The target is a flavin mononucleotide-binding protein from Flavobacteriaceae.

Target sequence: METMTSTDSTQILAENYIGRLGYFSRERVEIIPITYYFDPEHNSVLSYSGQGNKIEAMRKNPLVSFQVDEITNLEKWKSVLIYGRFEELTGIDAKHMLRIFSQGVKKVIKNKEHSYPDFIQNFSSKEESSDTPIVFRINIDELAGRERV

Starting minibinder sequence: SKDSKEFINLLKDYAKGKDPKEVAKKLRDVFDREGMTDNPNVKKMADNFIKKVENGKPLKKFARILILIIILFFYDDDDPDFDFDAILDLIFQ

Backbone model:
């Protein structure tokens, strides 16, 4: 197992659109998958969510972790772990960043997948929205990549 | 594309108070032409979205599924007819 360079770790973030968000909720650490876009301009991970316990928890304690991986098998994998802080966006910033998120995610999906319908299973069965979106970013405090090749 | 323009116009009509059931029927036709009913998981997502329109729910109350549909099927950087800002205005109004 080897340490990745910052450049290689950032590339893994840029080439993927699903990661795992870790946050404190009451007396428990929760981990959930989210759809994201890595925004290199602000060195942050953009996403959106519905209202709910996740958002309330991160408002109370903004310390989060975020993880992305590319795993072929036990002998070939890459994993990037982020230590960061939740920041909720409001008003015109939220609208602007949601546009950036949507444009960015589309391009990443297009580059990574050749057929849109085939990957839909990863989205439609896991996400449910009933409210105006909460747009947020994870401000990256520290990034560590590990790999086995 | 003609389907992207029709989709946006249907959402604008919906926000202006057009009959939700009429809008939902037209959206189903658009989704069928885009092939969104061919895959069971896409069909489930599409049916869920159309049901919310049919029930008259405000767009901002189901914006997450709306954004996903736009990203996957309708948004194109090269399409001058796709007015994403108009949809964002409807969501954040």
């Amino acid at each position: 197992m080897e340490t990745m360079t910052s450049t290689d770790s950032t590339q893994i973030l840029a080439e993927n659109y699903i990661g795992r968000l870790g946050y404190f909720s009451r007396e428990r650490v929760e981990i959930i998958p989210i759809t994201y876009y890595f925004d290199p301009e602000h060195n942050s991970v953009l996403s959106y969510s519905g209202q709910g316990n996740k958002i309330e928890a991160m408002r109370k304690n903004p310390l989060v972790s975020f993880q992305v991986d590319e795993i072929t098998n036990l002998e070939k994998w890459k994993s990037v772990l982020i230590y960061g802080r939740f920041e909720e966006l409001t008003g015109i910033d939220a609208k602007h960043m949601l546009r950036i998120f949507s444009q960015g995610v589309k391009k990443v999906i297009k580059n990574k997948e050749h057929s849109y319908p085939d990957f839909i299973q990863n989205f439609s069965s896991k996400e449910e929205s009933s409210d105006t979106p909460i747009v947020f970013r994870i401000n990256i405090d520290e990034l560590a990549g590990r790999e086995r090749v | 594309s003609k389907d992207s323009k029709e989709f946006i116009n249907l959402l604008k009509d919906y926000a202006k108070g057009k009959d939700p059931k009429e809008v939902a029927k037209k959206l189903r036709d658009v989704f069928d032409r885009e092939g969104m009913t061919d895959n069971p998981n896409v069909k489930k997502m599409a049916d869920n979205f159309i049901k919310k329109v049919e029930n008259g729910k405000p767009l901002k109350k189901f914006a997450r599924i709306l954004i996903l549909i736009i990203i996957l099927f309708f948004y194109d950087d090269d399409d001058p007819d796709f007015d994403f800002d108009a949809i964002l205005d409807l969501i954040f109004q």

Every structure and binding outcome described here comes from computation, not experiment.

## Step 1

F62Y+A63L+I67L+D85L is predicted to impair binding, so the starting design remains the incumbent. Originally, binder A63 rests on target P133, binder I67 meets target Y48 and L98, and binder D85 forms a salt bridge with target R99. The variant cannot be placed reliably, and no single replacement can be blamed.

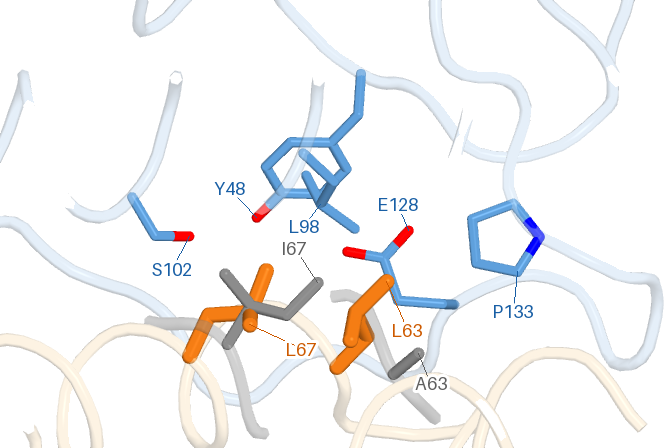
I67L and A63L, with old side chains gray, new ones orange, and target residues including Y48, L98 and P133 blue. These views use one predicted model apiece and draw its polar contacts as dashes; a bond that most other predictions lack is treated as absent in the text.

## Step 2

R64N is predicted to be tolerated, with no gain to displace the incumbent. This helix 4 position loses its salt bridge to target E127 but keeps its packing and backbone hydrogen bond with target Y48. The charge pair therefore looks dispensable.

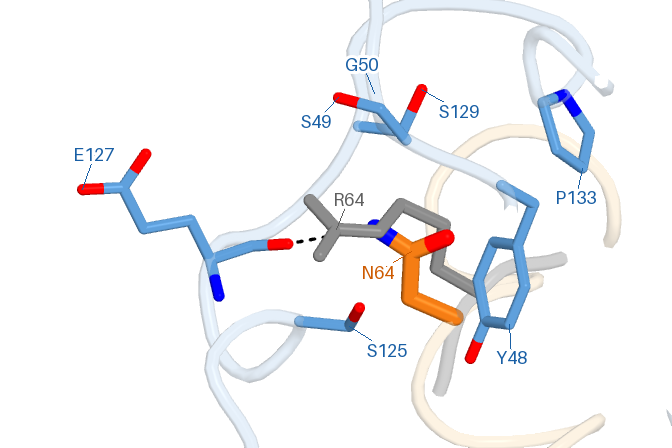
R64N with target Y48 and E127.

## Step 3

I71Q+F73W+F92Q is expected to reduce affinity sharply and is dropped. In the incumbent, I71 lies against target S102 and K106, binder F73 only grazes that lysine, and binder F92 covers target A94, K95 and L98. No dependable pose emerges, but turning hydrophobic contact residues into polar glutamines is a plausible cost.

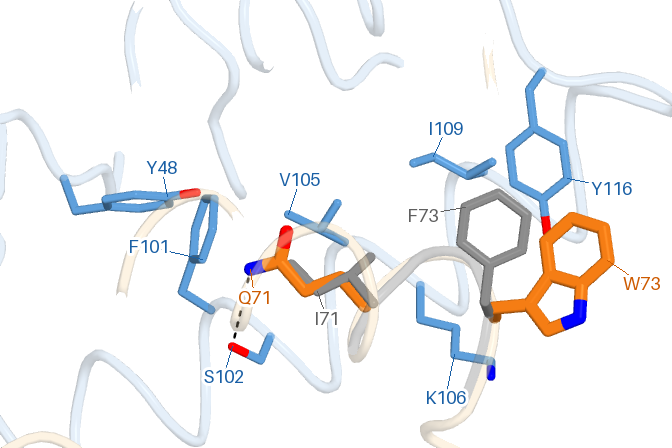
I71Q and F73W near target S102 and K106.

## Step 4

L72D is predicted to be severely damaging and is rejected. The leucine, on helix 4, nestles against target F119 and I120. Although the variant's placement is uncertain, the likely lesson is that a short, charged carboxylate is a poor partner for these nonpolar side chains.

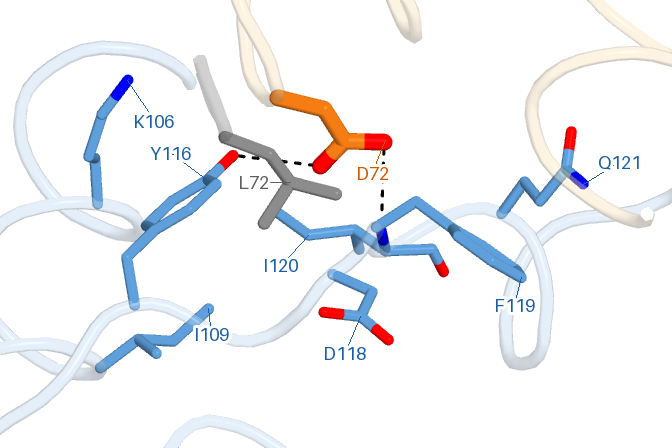
L72D beside target F119 and I120.

## Step 5

R64V+I67R+D85L is predicted to impair binding greatly, and the incumbent stands. Arginine puts a charge where binder I67 touched target Y48 and L98, while leucine cannot keep the salt bridge to target R99. Either could matter, but there is no trustworthy model of the new contacts.

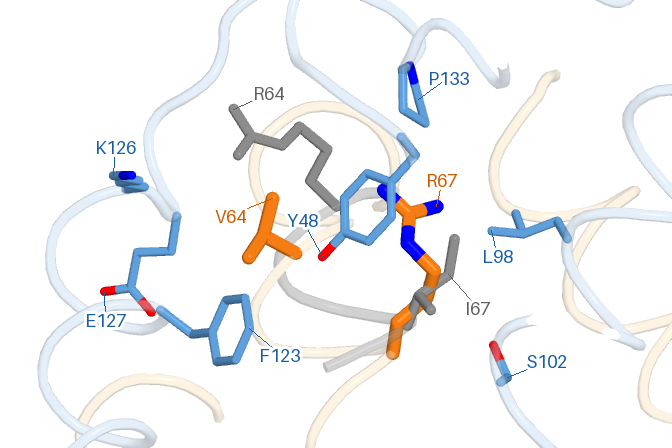
R64V and I67R with target Y48, L98 and E127.

## Step 6

With F62Y+I67L+L68K+F84A, affinity is expected to fall steeply, so nothing is kept. Binder L68, which met target F123, becomes charged, and binder F84 on helix 5 loses the ring that lay against target R99 and S102. Lost hydrophobic packing is a reasonable guess, as the variant has no reliable pose.

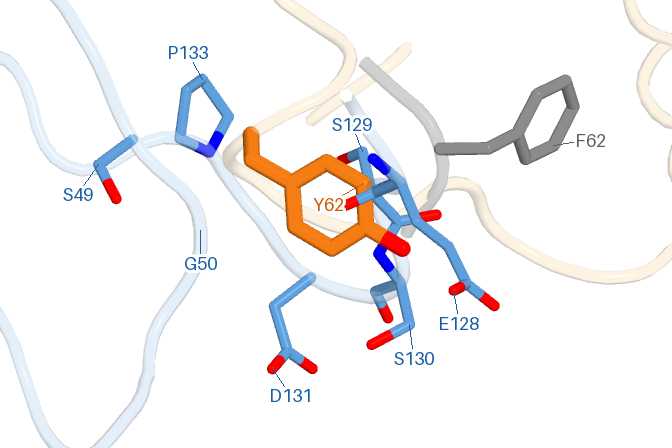
F62Y, laid onto the earlier design's pose, near target E128, S129 and P133.

## Step 7

L72V+F84Q+D89E+I91A is predicted to be highly damaging and is discarded. It shrinks the side chains facing target F119, I120 and P133, and makes the one facing target R99 and S102 polar. These losses may add up, though the new arrangement is too uncertain to interpret.

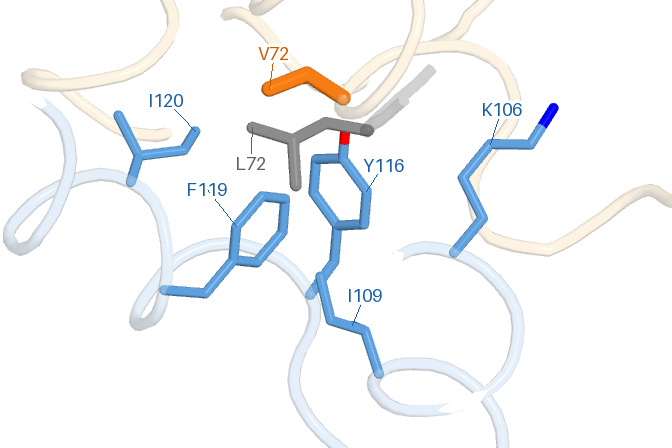
L72V with target F119 and I120.

## Step 8

K52Y+K61R+R64D is expected to leave affinity about the same and is not adopted. Binder R61 gains contact with target E128 and a hydrogen bond to the backbone of target S129. Binder D64 loses the salt bridge but holds on to target Y48, again suggesting that this position needs no positive charge.

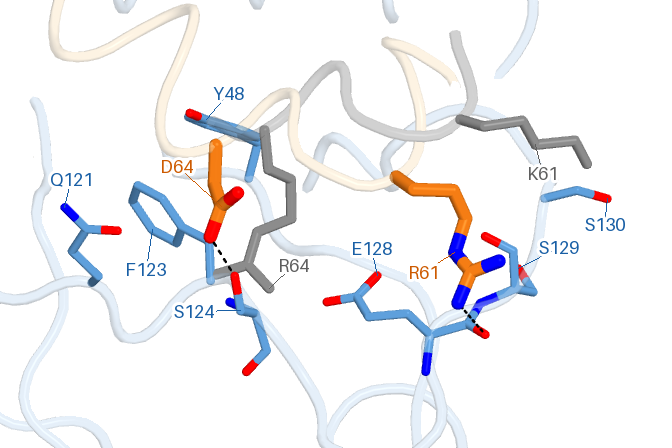
R64D and K61R near target Y48, E128 and S129.

## Step 9

V42M+R64E+L88I is predicted to be tolerated, leaving the incumbent in place. Binder E64 trades the salt bridge for a hydrogen bond to the backbone of target G50. Binder M42 keeps target I120 but loses P117, and binder I88 keeps target K95 and L98 but loses R99. Staying hydrophobic may preserve enough packing at both sites.

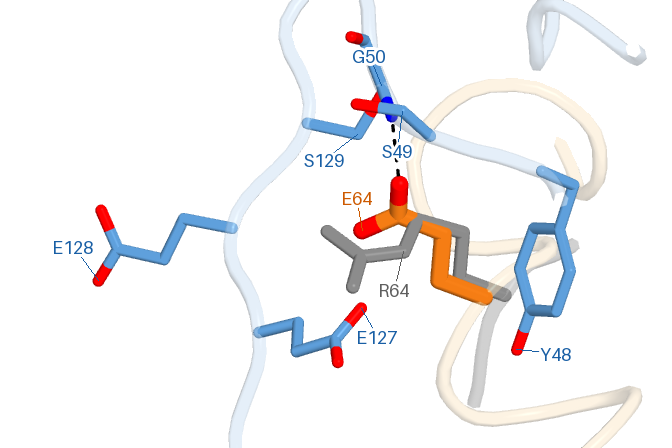
R64E with target Y48, S49 and G50.

## Step 10

L68P is predicted to improve binding and gives a new incumbent. Leucine pressed against target F123, whereas proline only brushes target Y48 and F123; meanwhile, binder R64 gains packing with target G50 and P133. Proline's own contacts do not explain the gain. It often bends helices, so it may change how helix 4 sits.

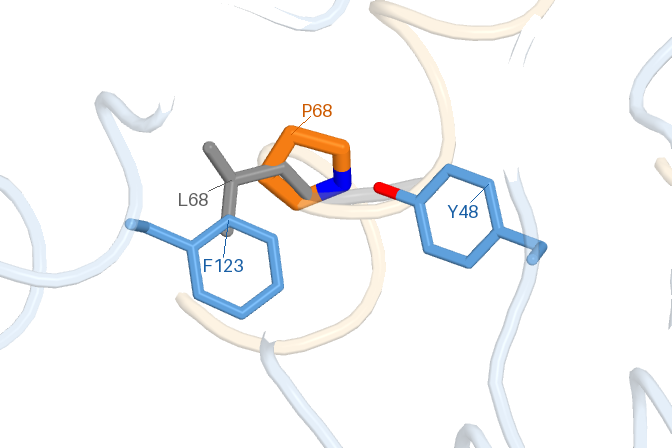
L68P beside target Y48 and F123.

## Step 11

V42L+R64Y+F92G is expected to reduce affinity and is set aside. Binder Y64 gives up the salt bridge to target E127. Glycine removes the helix 5 ring that contacted target A94, K95, L98 and V135, and neighbouring binder I91 loses target P133. Since losing the salt bridge was tolerated earlier, the missing ring is the likelier cause.

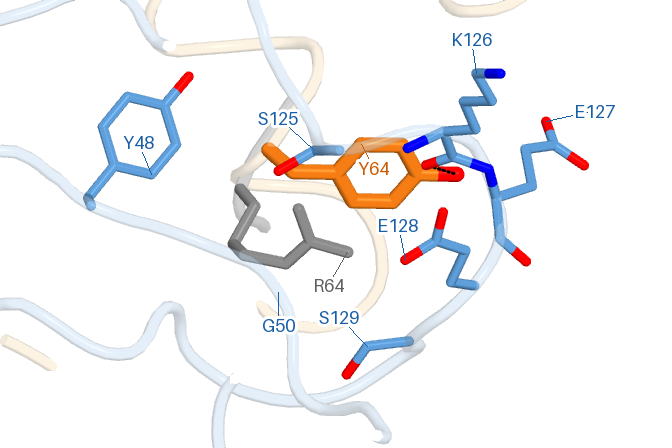
R64Y near target Y48 and E127.

## Step 12

M45L+R64H+I71W+F84Y is predicted to impair binding severely, so the incumbent holds. Binder H64 makes only glancing contacts, yet binder L45 gains target I120 and F123, binder W71 reaches target F101, I109 and F119, and binder Y84 hydrogen-bonds to target S102. Added contacts need not mean a better fit: the bulky tryptophan may displace its neighbours, although its effect is not isolated.

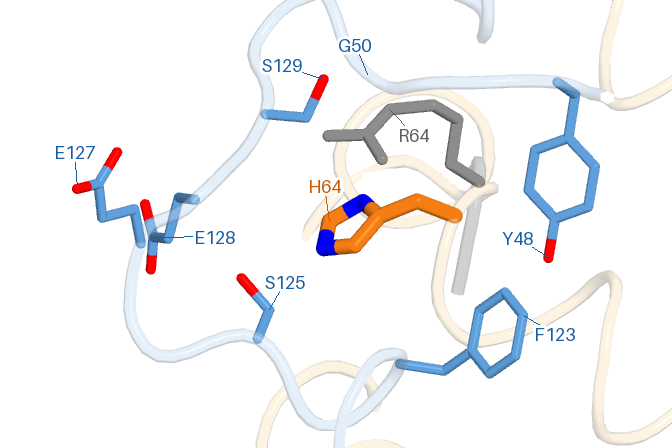
R64H with target Y48, F123 and E127.

## Step 13

K60I is expected to make little difference to affinity and is not carried forward. The helix 4 lysine skimmed target S130, D131 and T132, and isoleucine settles onto that threonine. Contacts elsewhere come and go, suggesting a peripheral position with little influence.

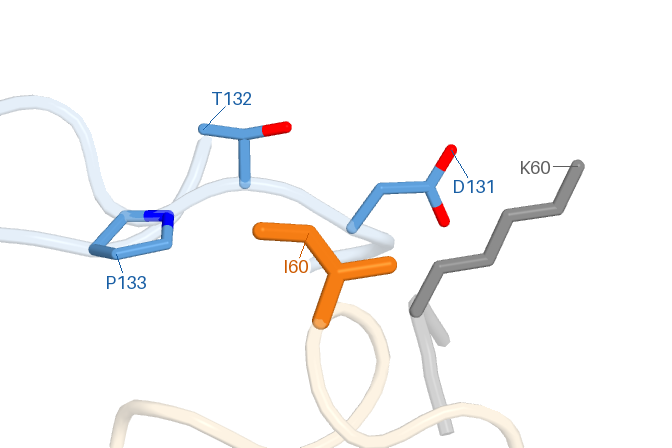
K60I beside target D131, T132 and P133.

## Step 14

I67F+Y75D+D85Y is predicted to be very damaging and is rejected. Binder F67 keeps target Y48 and L98 but loses P133. The salt bridge to target R99 passes from binder position 85 to 75, which leaves target Q103 and K106. Helix 5 also loses some of its original packing, which the new contacts may not repay.

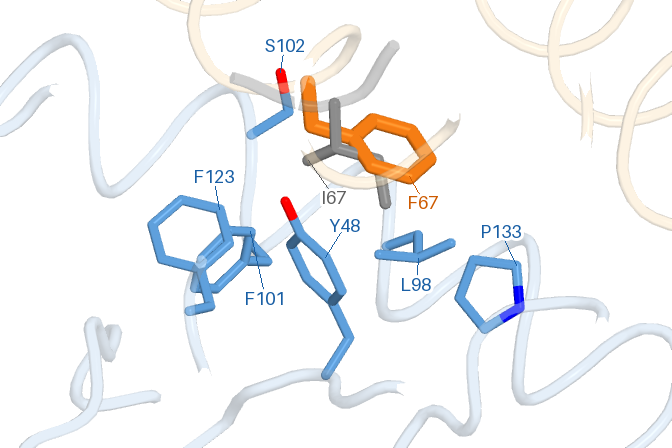
I67F with target Y48, L98 and P133.

## Step 15

R64N+L72I+Y75L is expected to enhance affinity, and all three replacements join L68P in the incumbent. Binder N64 exchanges arginine's wider contacts for a backbone hydrogen bond with target Y48. Binder I72 shifts from target F119 to I120 and adds a backbone hydrogen bond to target K106. In the following loop, binder L75 lies against target S102 and Q103 without tyrosine's hydrogen bond. R64N alone was neutral in the starting design, hinting that the other two contribute.

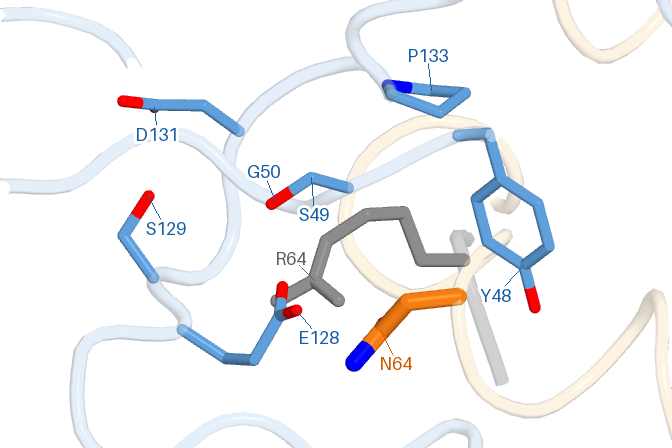
R64N near target Y48, G50 and P133.

## Step 16

N41L+K61N+F62I+F92L is predicted to be advantageous and becomes the incumbent. On helix 3, binder L41 packs against target P117 and Q121, where asparagine made little contact. Binder N61 swaps a salt bridge with target D131 for a backbone-to-backbone hydrogen bond with target S129, while binder I62 hardly engages. Binder L92 keeps target K95 and L98 and trades A94 for P133. The added hydrophobic packing may help, but the credit belongs to the group.

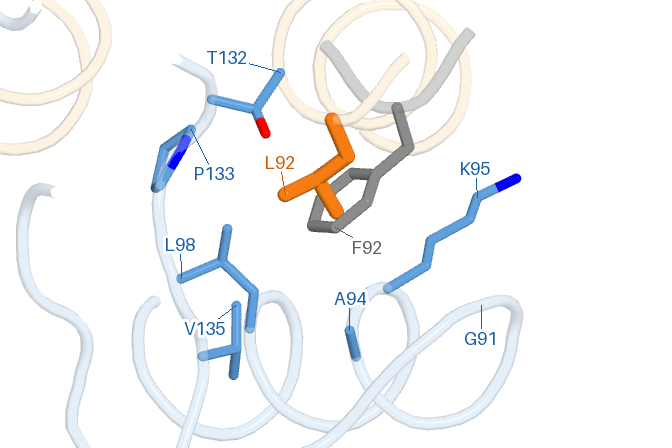
F92L with target K95, L98 and P133.

## Step 17

R28K is predicted to leave binding essentially unchanged and is not retained. Neither side chain at this helix 2 position steadily touches the target, and both are positive, which probably explains the indifference.

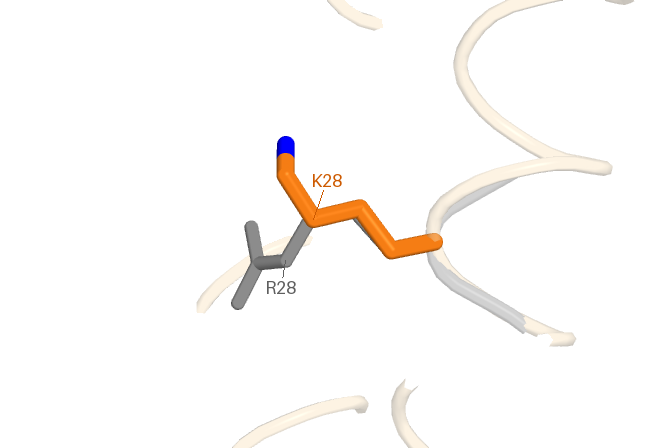
R28K, with no target residue close enough to draw.

## Step 18

L88R is expected to reduce affinity greatly and is discarded. The helix 5 leucine sat against target K95, L98 and R99. Arginine gains a hydrogen bond to the backbone of target K95 but brings its positive charge close to target R99. Repulsion is the likely cost, consistent with uncharged isoleucine being tolerated in step 9.

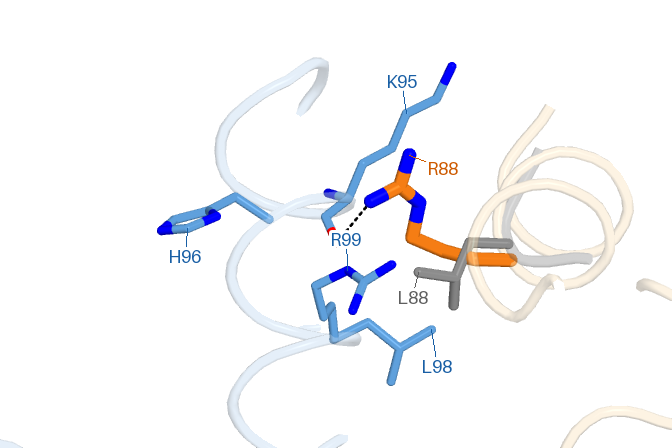
L88R beside target K95, L98 and R99.

## What the target favors

The best design carries N41L+K61N+F62I+R64N+L68P+L72I+Y75L+F92L. Its interface is modelled with confidence, and it is predicted to bind far better than the start.

Final sequence: SKDSKEFINLLKDYAKGKDPKEVAKKLRDVFDREGMTDNPLVKKMADNFIKKVENGKPLKNIANILIPIIIIFFLDDDDPDFDFDAILDLILQ

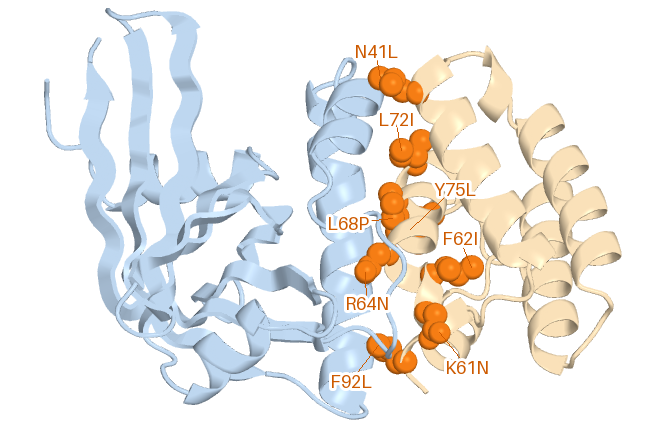
The final complex, with the target pale blue, the binder pale orange and side chains that differ from the start as orange spheres.

The predictions favor a hydrophobic face on binder helices 4 and 5, built mostly from medium-sized aliphatic side chains. Binder I67 meets target Y48 and L98, binder I71 meets target S102, V105 and K106, and binder I72 meets target Y116, F119 and I120. Binder F84, L88 and L92 line the target helix from K95 to S102, while binder L41 and L75 extend the packing. Proline is favored over leucine at binder position 68.

Polar side chains suit the margins. Binder D85 and D89 pair with target R99 and K95, although neither was tested alone, and binder N61 and N64 hydrogen-bond to the target loop from S125 to S129. Binder positions 60 and 64 accept varied chemistry.

The clearest things to avoid are a negative charge at binder position 72 and a positive one at 88. Less directly, the grouped replacements argue against making 67, 71 or 84 polar or bulkier, and against removing the hydrophobic side chain at 92.